Designing a minibinder against a DUF167 protein

The target is a DUF167 domain-containing protein, or possibly one domain of it, from a Candidatus Woesearchaeota archaeon. The site spans a helix and neighbouring strand and loop residues, mixing hydrophobic, polar and basic side chains.

Target sequence: MDIKVPTFRVIVKPHAKQNAIEGFDTQRNAYLVSIKAEPRDNKANIALVKFLSRELHKKVTIRSGFTGKEKIIETA

Starting binder, 84 residues: SLYIDKFKGYVEQMAAEATDPGLKKAFEQTIEYIDGLEGEPYEEVLEDFESIILVVKADIGSVPTPDSVKRIMNEATDYYNSLQ

Backbone model:
Amino acid sequence: MDIKVPTFRVIVKPHAKQNAIEGFDTQRNAYLVSIKAEPRDNKANIALVKFLSRELHKKVTIRSGFTGKEKIIETA
Amino acid sequence: SLYIDKFKGYVEQMAAEATDPGLKKAFEQTIEYIDGLEGEPYEEVLEDFESIILVVKADIGSVPTPDSVKRIMNEATDYYNSLQ
Repeated sequence: MDIKVPTFRVIVKPHAKQNAIEGFDTQRNAYLVSIKAEPRDNKANIALVKFLSRELHKKVTIRSGFTGKEKIIETA
Repeated sequence: SLYIDKFKGYVEQMAAEATDPGLKKAFEQTIEYIDGLEGEPYEEVLEDFESIILVVKADIGSVPTPDSVKRIMNEATDYYNSLQ
């Protein structure tokens, strides 16, 4: 998956069978990301950051949306 | 493992020092994540430590946070860097 902008929105789909970037939702201007974790847990946030960092080959952090399904991700 | 226990210790200290209930909960959940790392390959654990640092720094930045927590976060980051 090829995300070229330094800041982007993510909508997390929890309880997934696999971690995956499912696609882009143009109405919500966000990437749909499946994570094998509960959505409101810092453990899910860690899993998300690890997954995206591997996928994008960059360090990522959560800019906002720490407890919600909608998050703003910032790349280094 | 001694290196996992040491890294966890920093997060435990931050949980003890934090005053914001949401931040304390975030640290406690992070400790649970770290407990799951025993038996994983060293390189995988280091990736997890890096991801933890990125998440926890953002957690700390999201609420008013005591200076003691910020200092411990710096110590944890320094420790992680020493493992590479």

At the start, binder helix 2 meets target D41, N42, K43 and I46. Binder helix 3 lies along the target helix from N42 to R54 and also reaches target K59 and F66.

Every structure and every effect on binding here is a computational prediction, not a measurement. Each round makes replacements in the reference, meaning the best binder so far.

1. Q: What is the impact of Q29D on binding strength? A: Predicted strength increases, and this design becomes the reference. In helix 2, glutamine lies against target D41 and N42 and hydrogen bonds to the N42 backbone. Aspartate keeps that bond and adds a salt bridge to target R40, a plausible source of the gain.

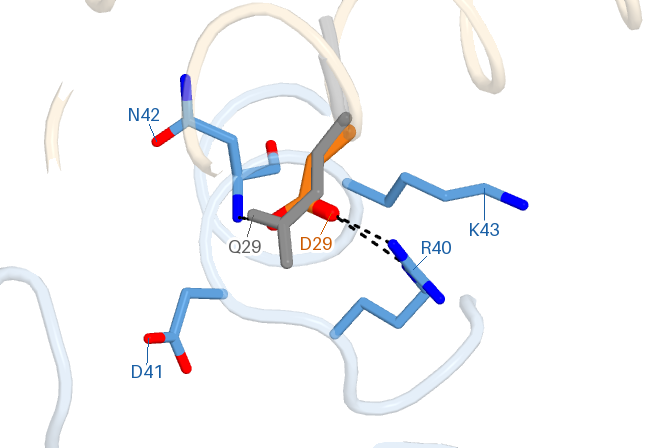
Q29D, with the old side chain gray, the new one orange, and target R40, D41, N42 and K43 blue. Here and below, any dashes link polar atoms that lie close in one sampled model; the text follows the consensus of the predictions, so the two can differ.

2. Q: Is E44L with L54N an upgrade over the reference? A: No, it is a predicted downgrade. In helix 3, leucine at 44 gives up salt bridges to target K50 and R54. Asparagine at 54 trades hydrophobic contact with target V49 for a hydrogen bond to the backbone of target V60. Binder E50 also loses its bridge to target K59. Either replacement could be responsible.

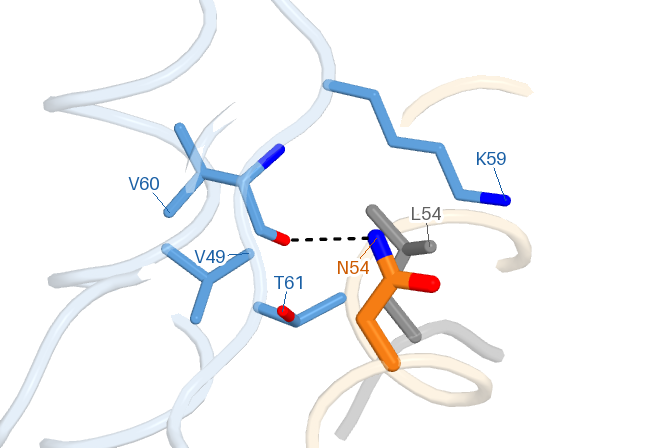
L54N beside target V49, K59, V60 and T61.

3. Q: What is the binding verdict on T30H with I52V? A: Strongly unfavorable, with much weaker binding predicted. In the reference, T30 hydrogen bonds to target N42, and both T30 and I52 rest against target I46. The variant cannot be placed reliably, so crowding by histidine or a gap left by valine is only conjecture.

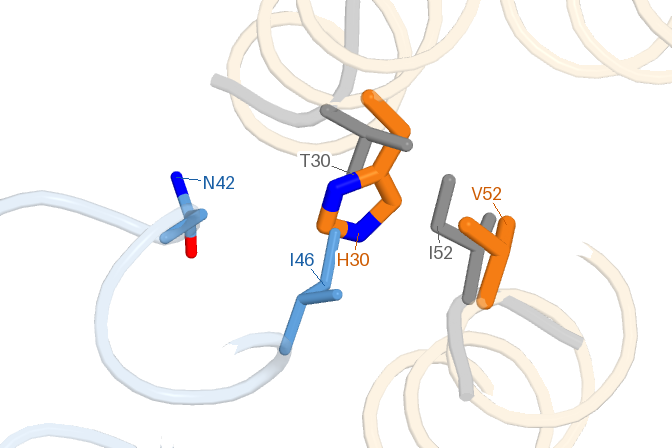
T30H and I52V near target N42 and I46.

4. Q: Is I52Y positive, negative or null for affinity? A: Strongly negative, the prediction says. No dependable binding arrangement emerges, but this time a single replacement is responsible. Isoleucine meets target I46, and a large ring with a polar tip probably does not fit that hydrophobic contact.

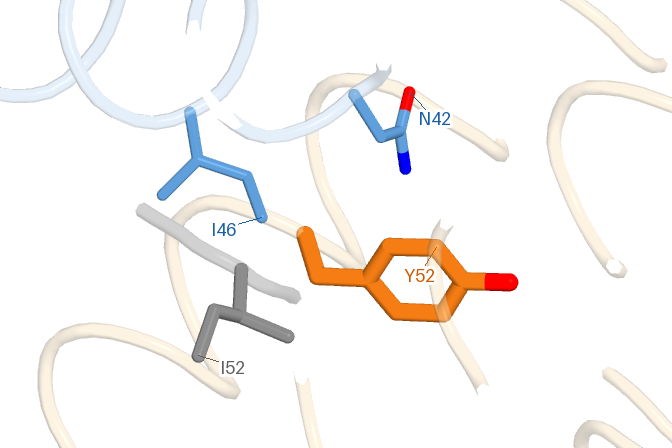
I52Y near target N42 and I46.

5. Q: Is complex formation favored or disfavored by S51L with V56A? A: Heavily disfavored, as modelled. In helix 3 of the reference, S51 sits against target K50, while V56 only grazes target N42. Leucine may be too bulky at 51, or alanine may weaken the binder's own packing, but the variant's placement is too uncertain to tell.

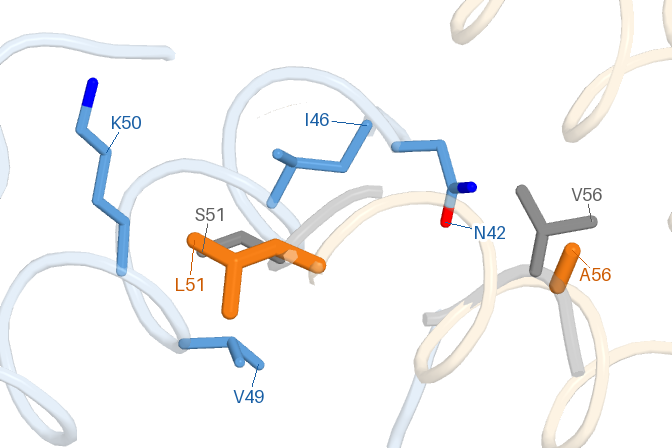
S51L and V56A with target N42, I46, V49 and K50.

6. Q: If Y33H and V55D are made, does binding suffer? A: Yes, it is expected to suffer badly. Binder Y33 covers target K43 and I46, and binder V55 nestles among target N45, I46 and V49. The variant finds no convincing fit. Burying a carboxylate among largely hydrophobic neighbours is a likely cost, though histidine may contribute too.

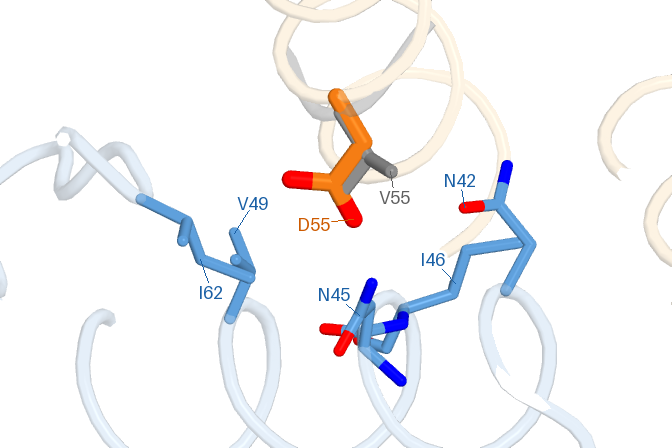
V55D, with the variant laid onto the earlier design's pose, near target N42, N45, I46, V49 and I62.

7. Q: What does D59S do to binding strength? A: Computed strength increases, so S59 joins D29 in the reference. Aspartate in helix 3 hydrogen bonds to target N42, whereas serine only brushes target N42 and F66. Binder A26 now settles against target N42. Perhaps shedding a charge that is costly to shield from water outweighs the lost bond.

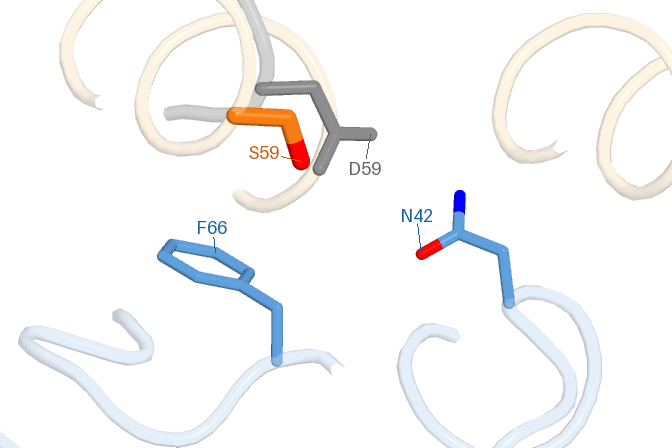
D59S beside target N42 and F66.

8. Q: Is S62R an upgrade for binding? A: No, it is predicted to be a sideways move, and S62 stays. Serine and arginine at this helix 3 position both contact target F66, and the added charge gains no salt bridge.

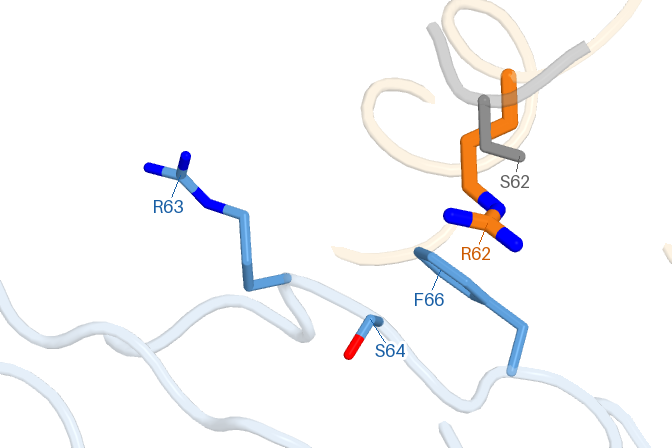
S62R with target R63, S64 and F66.

9. Q: What is the verdict on D29R with D48Y? A: Very unfavorable, with far weaker modelled binding. In the current reference, D29 bonds to the backbone of target N42 and lies near the like-charged target D41, while D48 bridges to target K50. The variant has no trustworthy placement. Arginine might be repelled by target R40 and K43, and tyrosine cannot supply the salt bridge.

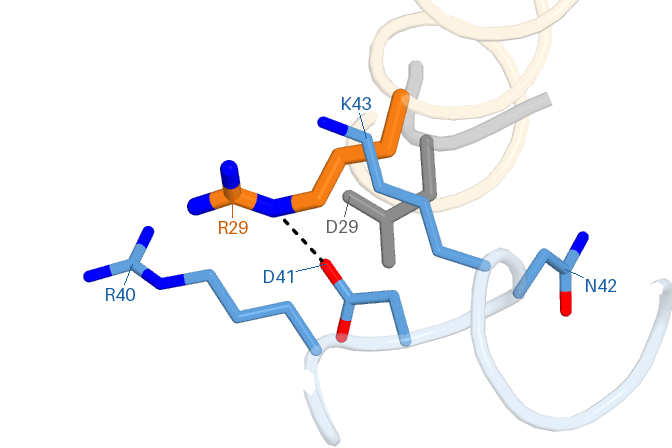
D29R near target R40, D41, N42 and K43.

10. Q: Does L54E rate as positive, negative or null for affinity? A: Null, by prediction, so L54 remains. Leucine contacts target V49 and T61. Glutamate instead makes a backbone hydrogen bond with target T61 and a salt bridge to target K59, while binder E50 loses its own bridge to that lysine. The gains and losses seem to cancel.

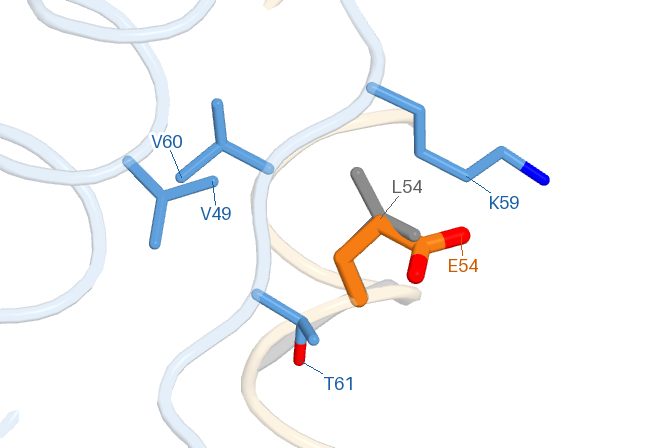
L54E beside target V49, K59, V60 and T61.

11. Q: Do D48Y and L54I together favor or disfavor complex formation? A: They strongly disfavor it in the prediction. Tyrosine still touches target K50 but forfeits the salt bridge, and binder E47 now pairs with that lysine. Isoleucine keeps leucine's contacts and adds target K59. Binder E32 also comes near the like-charged target E38. D48Y is the natural suspect after round 9, although neither round isolates it.

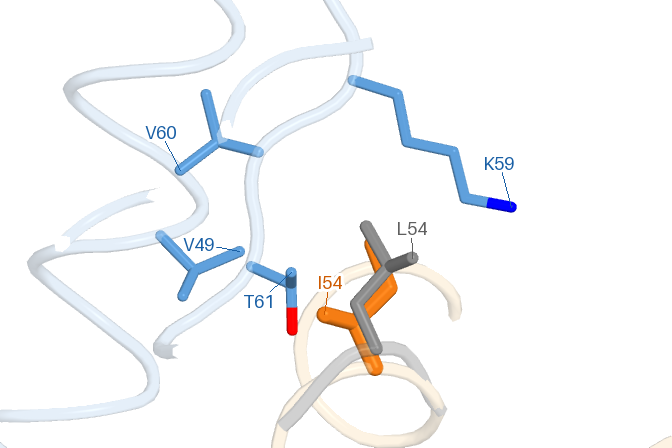
L54I beside target V49, K59, V60 and T61.

12. Q: If S51A and S59Q are made, does binding suffer? A: No, predicted binding improves, and both enter the reference. Alanine keeps serine's contact with target K50. Glutamine reaches further than serine, hydrogen bonding to target N42 and lying against target F66 without carrying a charge. Binder E32 gains a bridge to target R40, and binder D29 is no longer close to target D41, while binder A26 and S62 lose some packing. Glutamine offers an appealing explanation, but the credit belongs to the pair.

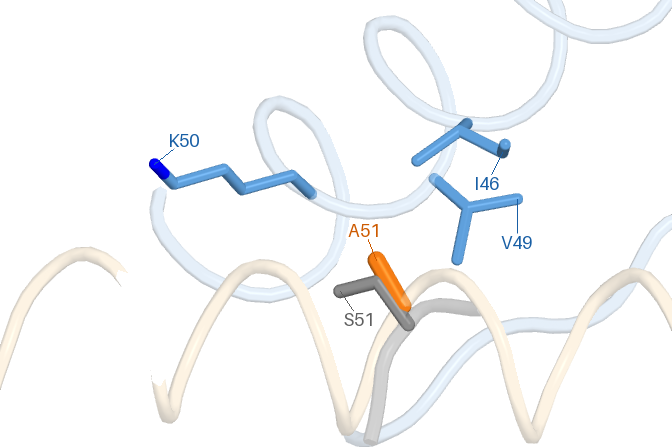
S51A with target I46, V49 and K50.

13. Q: How does E44D affect binding strength? A: Computed strength is about the same, and E44 stays. The shorter aspartate scarcely reaches target K50 and R54, so glutamate's salt bridges disappear. They may be dispensable because binder D48 and E47 already pair with those residues.

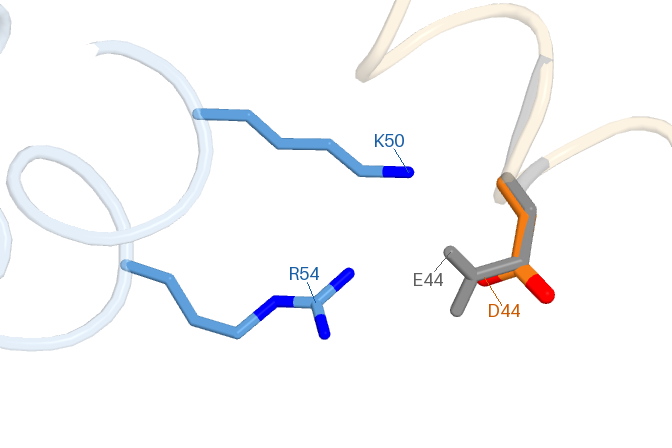
E44D near target K50 and R54.

14. Q: Is A51I with Q59L an upgrade over the reference? A: No, it is a modelled downgrade. Isoleucine extends the contact with target K50 to I46 and V49, but binder L54 loses its hold on target V49. Leucine at 59 keeps target F66 yet cannot hydrogen bond to target N42. Also lost are binder A26's bond to target N42 and binder E32's bridge to target R40. The added hydrophobic surface apparently fails to repay these losses.

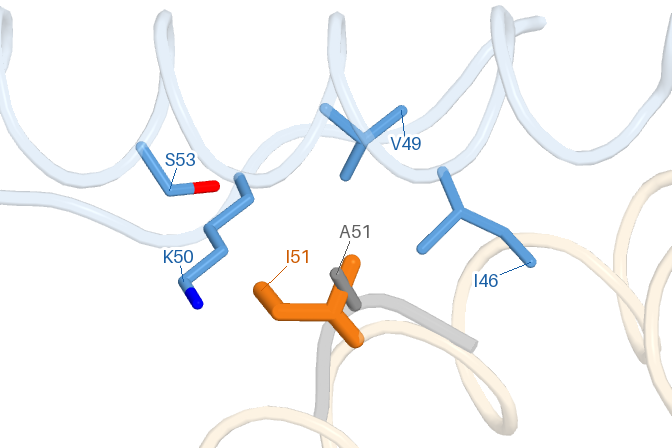
A51I with target I46, V49, K50 and S53.

15. Q: What is the binding verdict on L2K with N81E? A: Indifferent, with no real change predicted, and neither is kept. These positions lie in helices 1 and 4 and make no lasting contact with the target before or after, which probably explains the result.

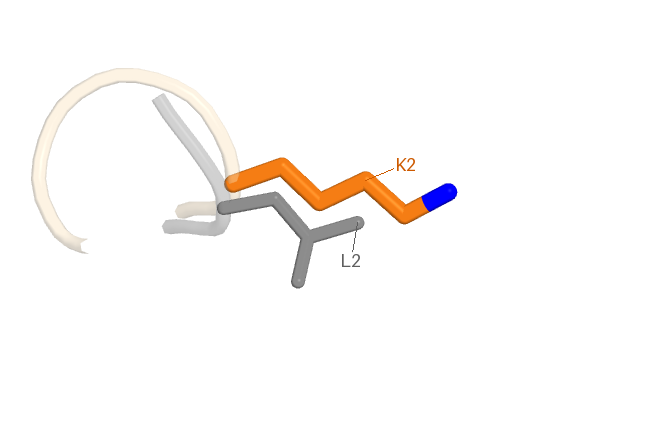
L2K, with no target residue close enough to be drawn.

16. Q: Is T30V positive, negative or null for affinity? A: Negative, as computed. Valine is about the size of threonine but has a methyl in place of the hydroxyl. The hydrogen bond to target N42 vanishes, contact with target I46 fades, and binder D29 loses its bond to the backbone of target N42. Binder E50 and A51 gain packing elsewhere, but the polar network seems to matter more.

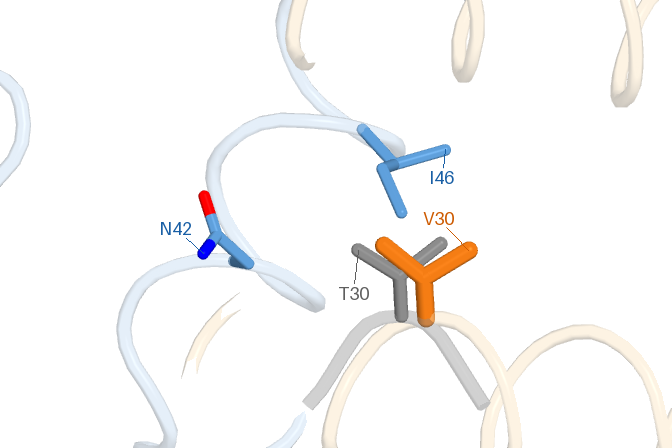
T30V beside target N42 and I46.

17. Q: Is complex formation favored or disfavored by Y33V with A58L? A: Disfavored, according to the prediction. Valine still meets target K43 and I46, and leucine in helix 3 adds target T61 to alanine's contact with target F66. The contacts alone do not explain the loss, though valine may cover less surface than the tyrosine ring.

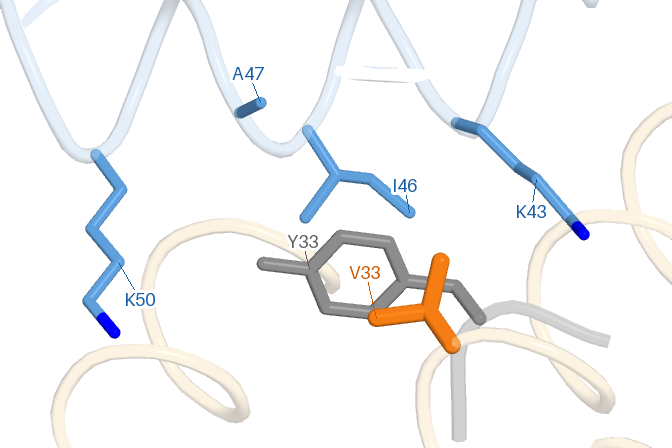
Y33V with target K43, I46, A47 and K50.

18. Q: If D48E and A51H are made, does binding suffer? A: Yes, predicted binding suffers greatly. Glutamate retains the bridge to target K50, and histidine touches target V49 as well as K50. Binder E44 loses its bridge to that lysine, but round 13 tolerates such a loss, so the contacts leave the drop unexplained. Larger side chains may crowd this part of the interface.

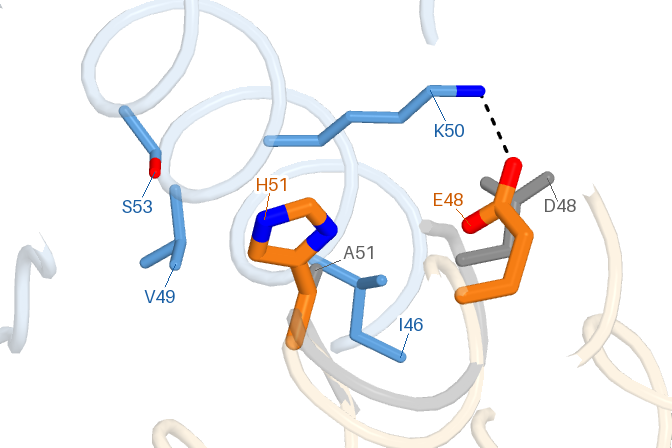
A51H and D48E with target I46, V49, K50 and S53.

19. Q: What is the impact of D29E with D48R on binding strength? A: Predicted strength decreases. Glutamate keeps the bond to the backbone of target N42 but also presses against the acidic target D41. Arginine puts a positive charge beside target K50, in place of a salt bridge, and binder E32 loses its bridge to target R40. Repulsion at 48 is a plausible cause, though the replacements are not separated.

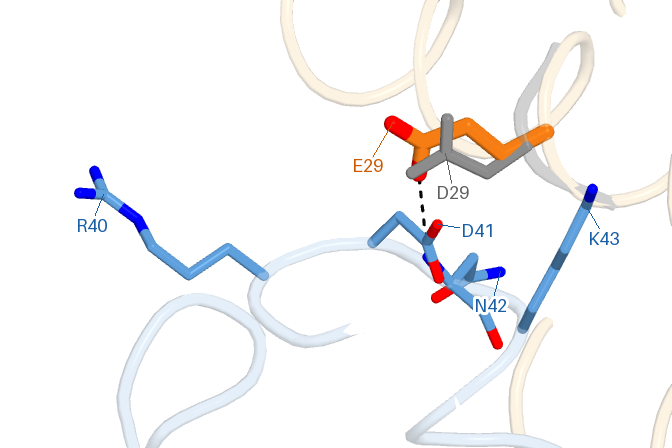
D29E near target R40, D41, N42 and K43.

The best design overall comes from round 12 and carries Q29D, S51A and D59Q relative to the start. Its predicted binding is far better than the starting binder's, and its interface is modelled with confidence.

Final sequence: SLYIDKFKGYVEQMAAEATDPGLKKAFEDTIEYIDGLEGEPYEEVLEDFEAIILVVKAQIGSVPTPDSVKRIMNEATDYYNSLQ

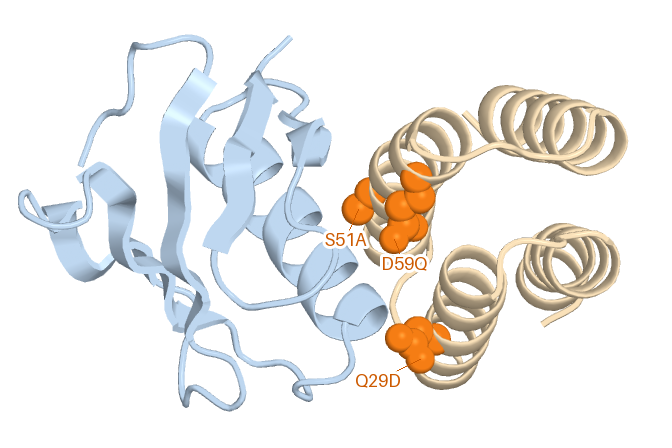
The final complex, with the target pale blue, the binder pale orange and side chains that differ from the start as orange spheres.

What, then, does this target want from a binder? Around target N42, the predictions favor polar partners: aspartate at binder position 29, threonine at 30 and an uncharged polar residue at 59. Serine there improves on aspartate, and glutamine, which also reaches target F66, does best in company with binder A51.

Over target I46 and V49, they favor keeping the hydrophobic surface of binder Y33, I52 and V55, with the clearest evidence at 52, where tyrosine alone is very costly. Position 51 appears to need a small side chain, since leucine, isoleucine and histidine all occur in losing pairs. Position 54 accepts either leucine or glutamate.

Facing the target's basic residues, the favored design has acids, notably binder D48 against target K50 and binder E32 against target R40 and K43. Every variant that replaces D48 fares worse, though always alongside another replacement, whereas binder E44 can be shortened with little effect. The predictions thus argue against bulk at 51 and 52, charge at 55, a positive charge facing target K50, and hydrophobic replacements for the binder's hydrogen bonding partners of target N42.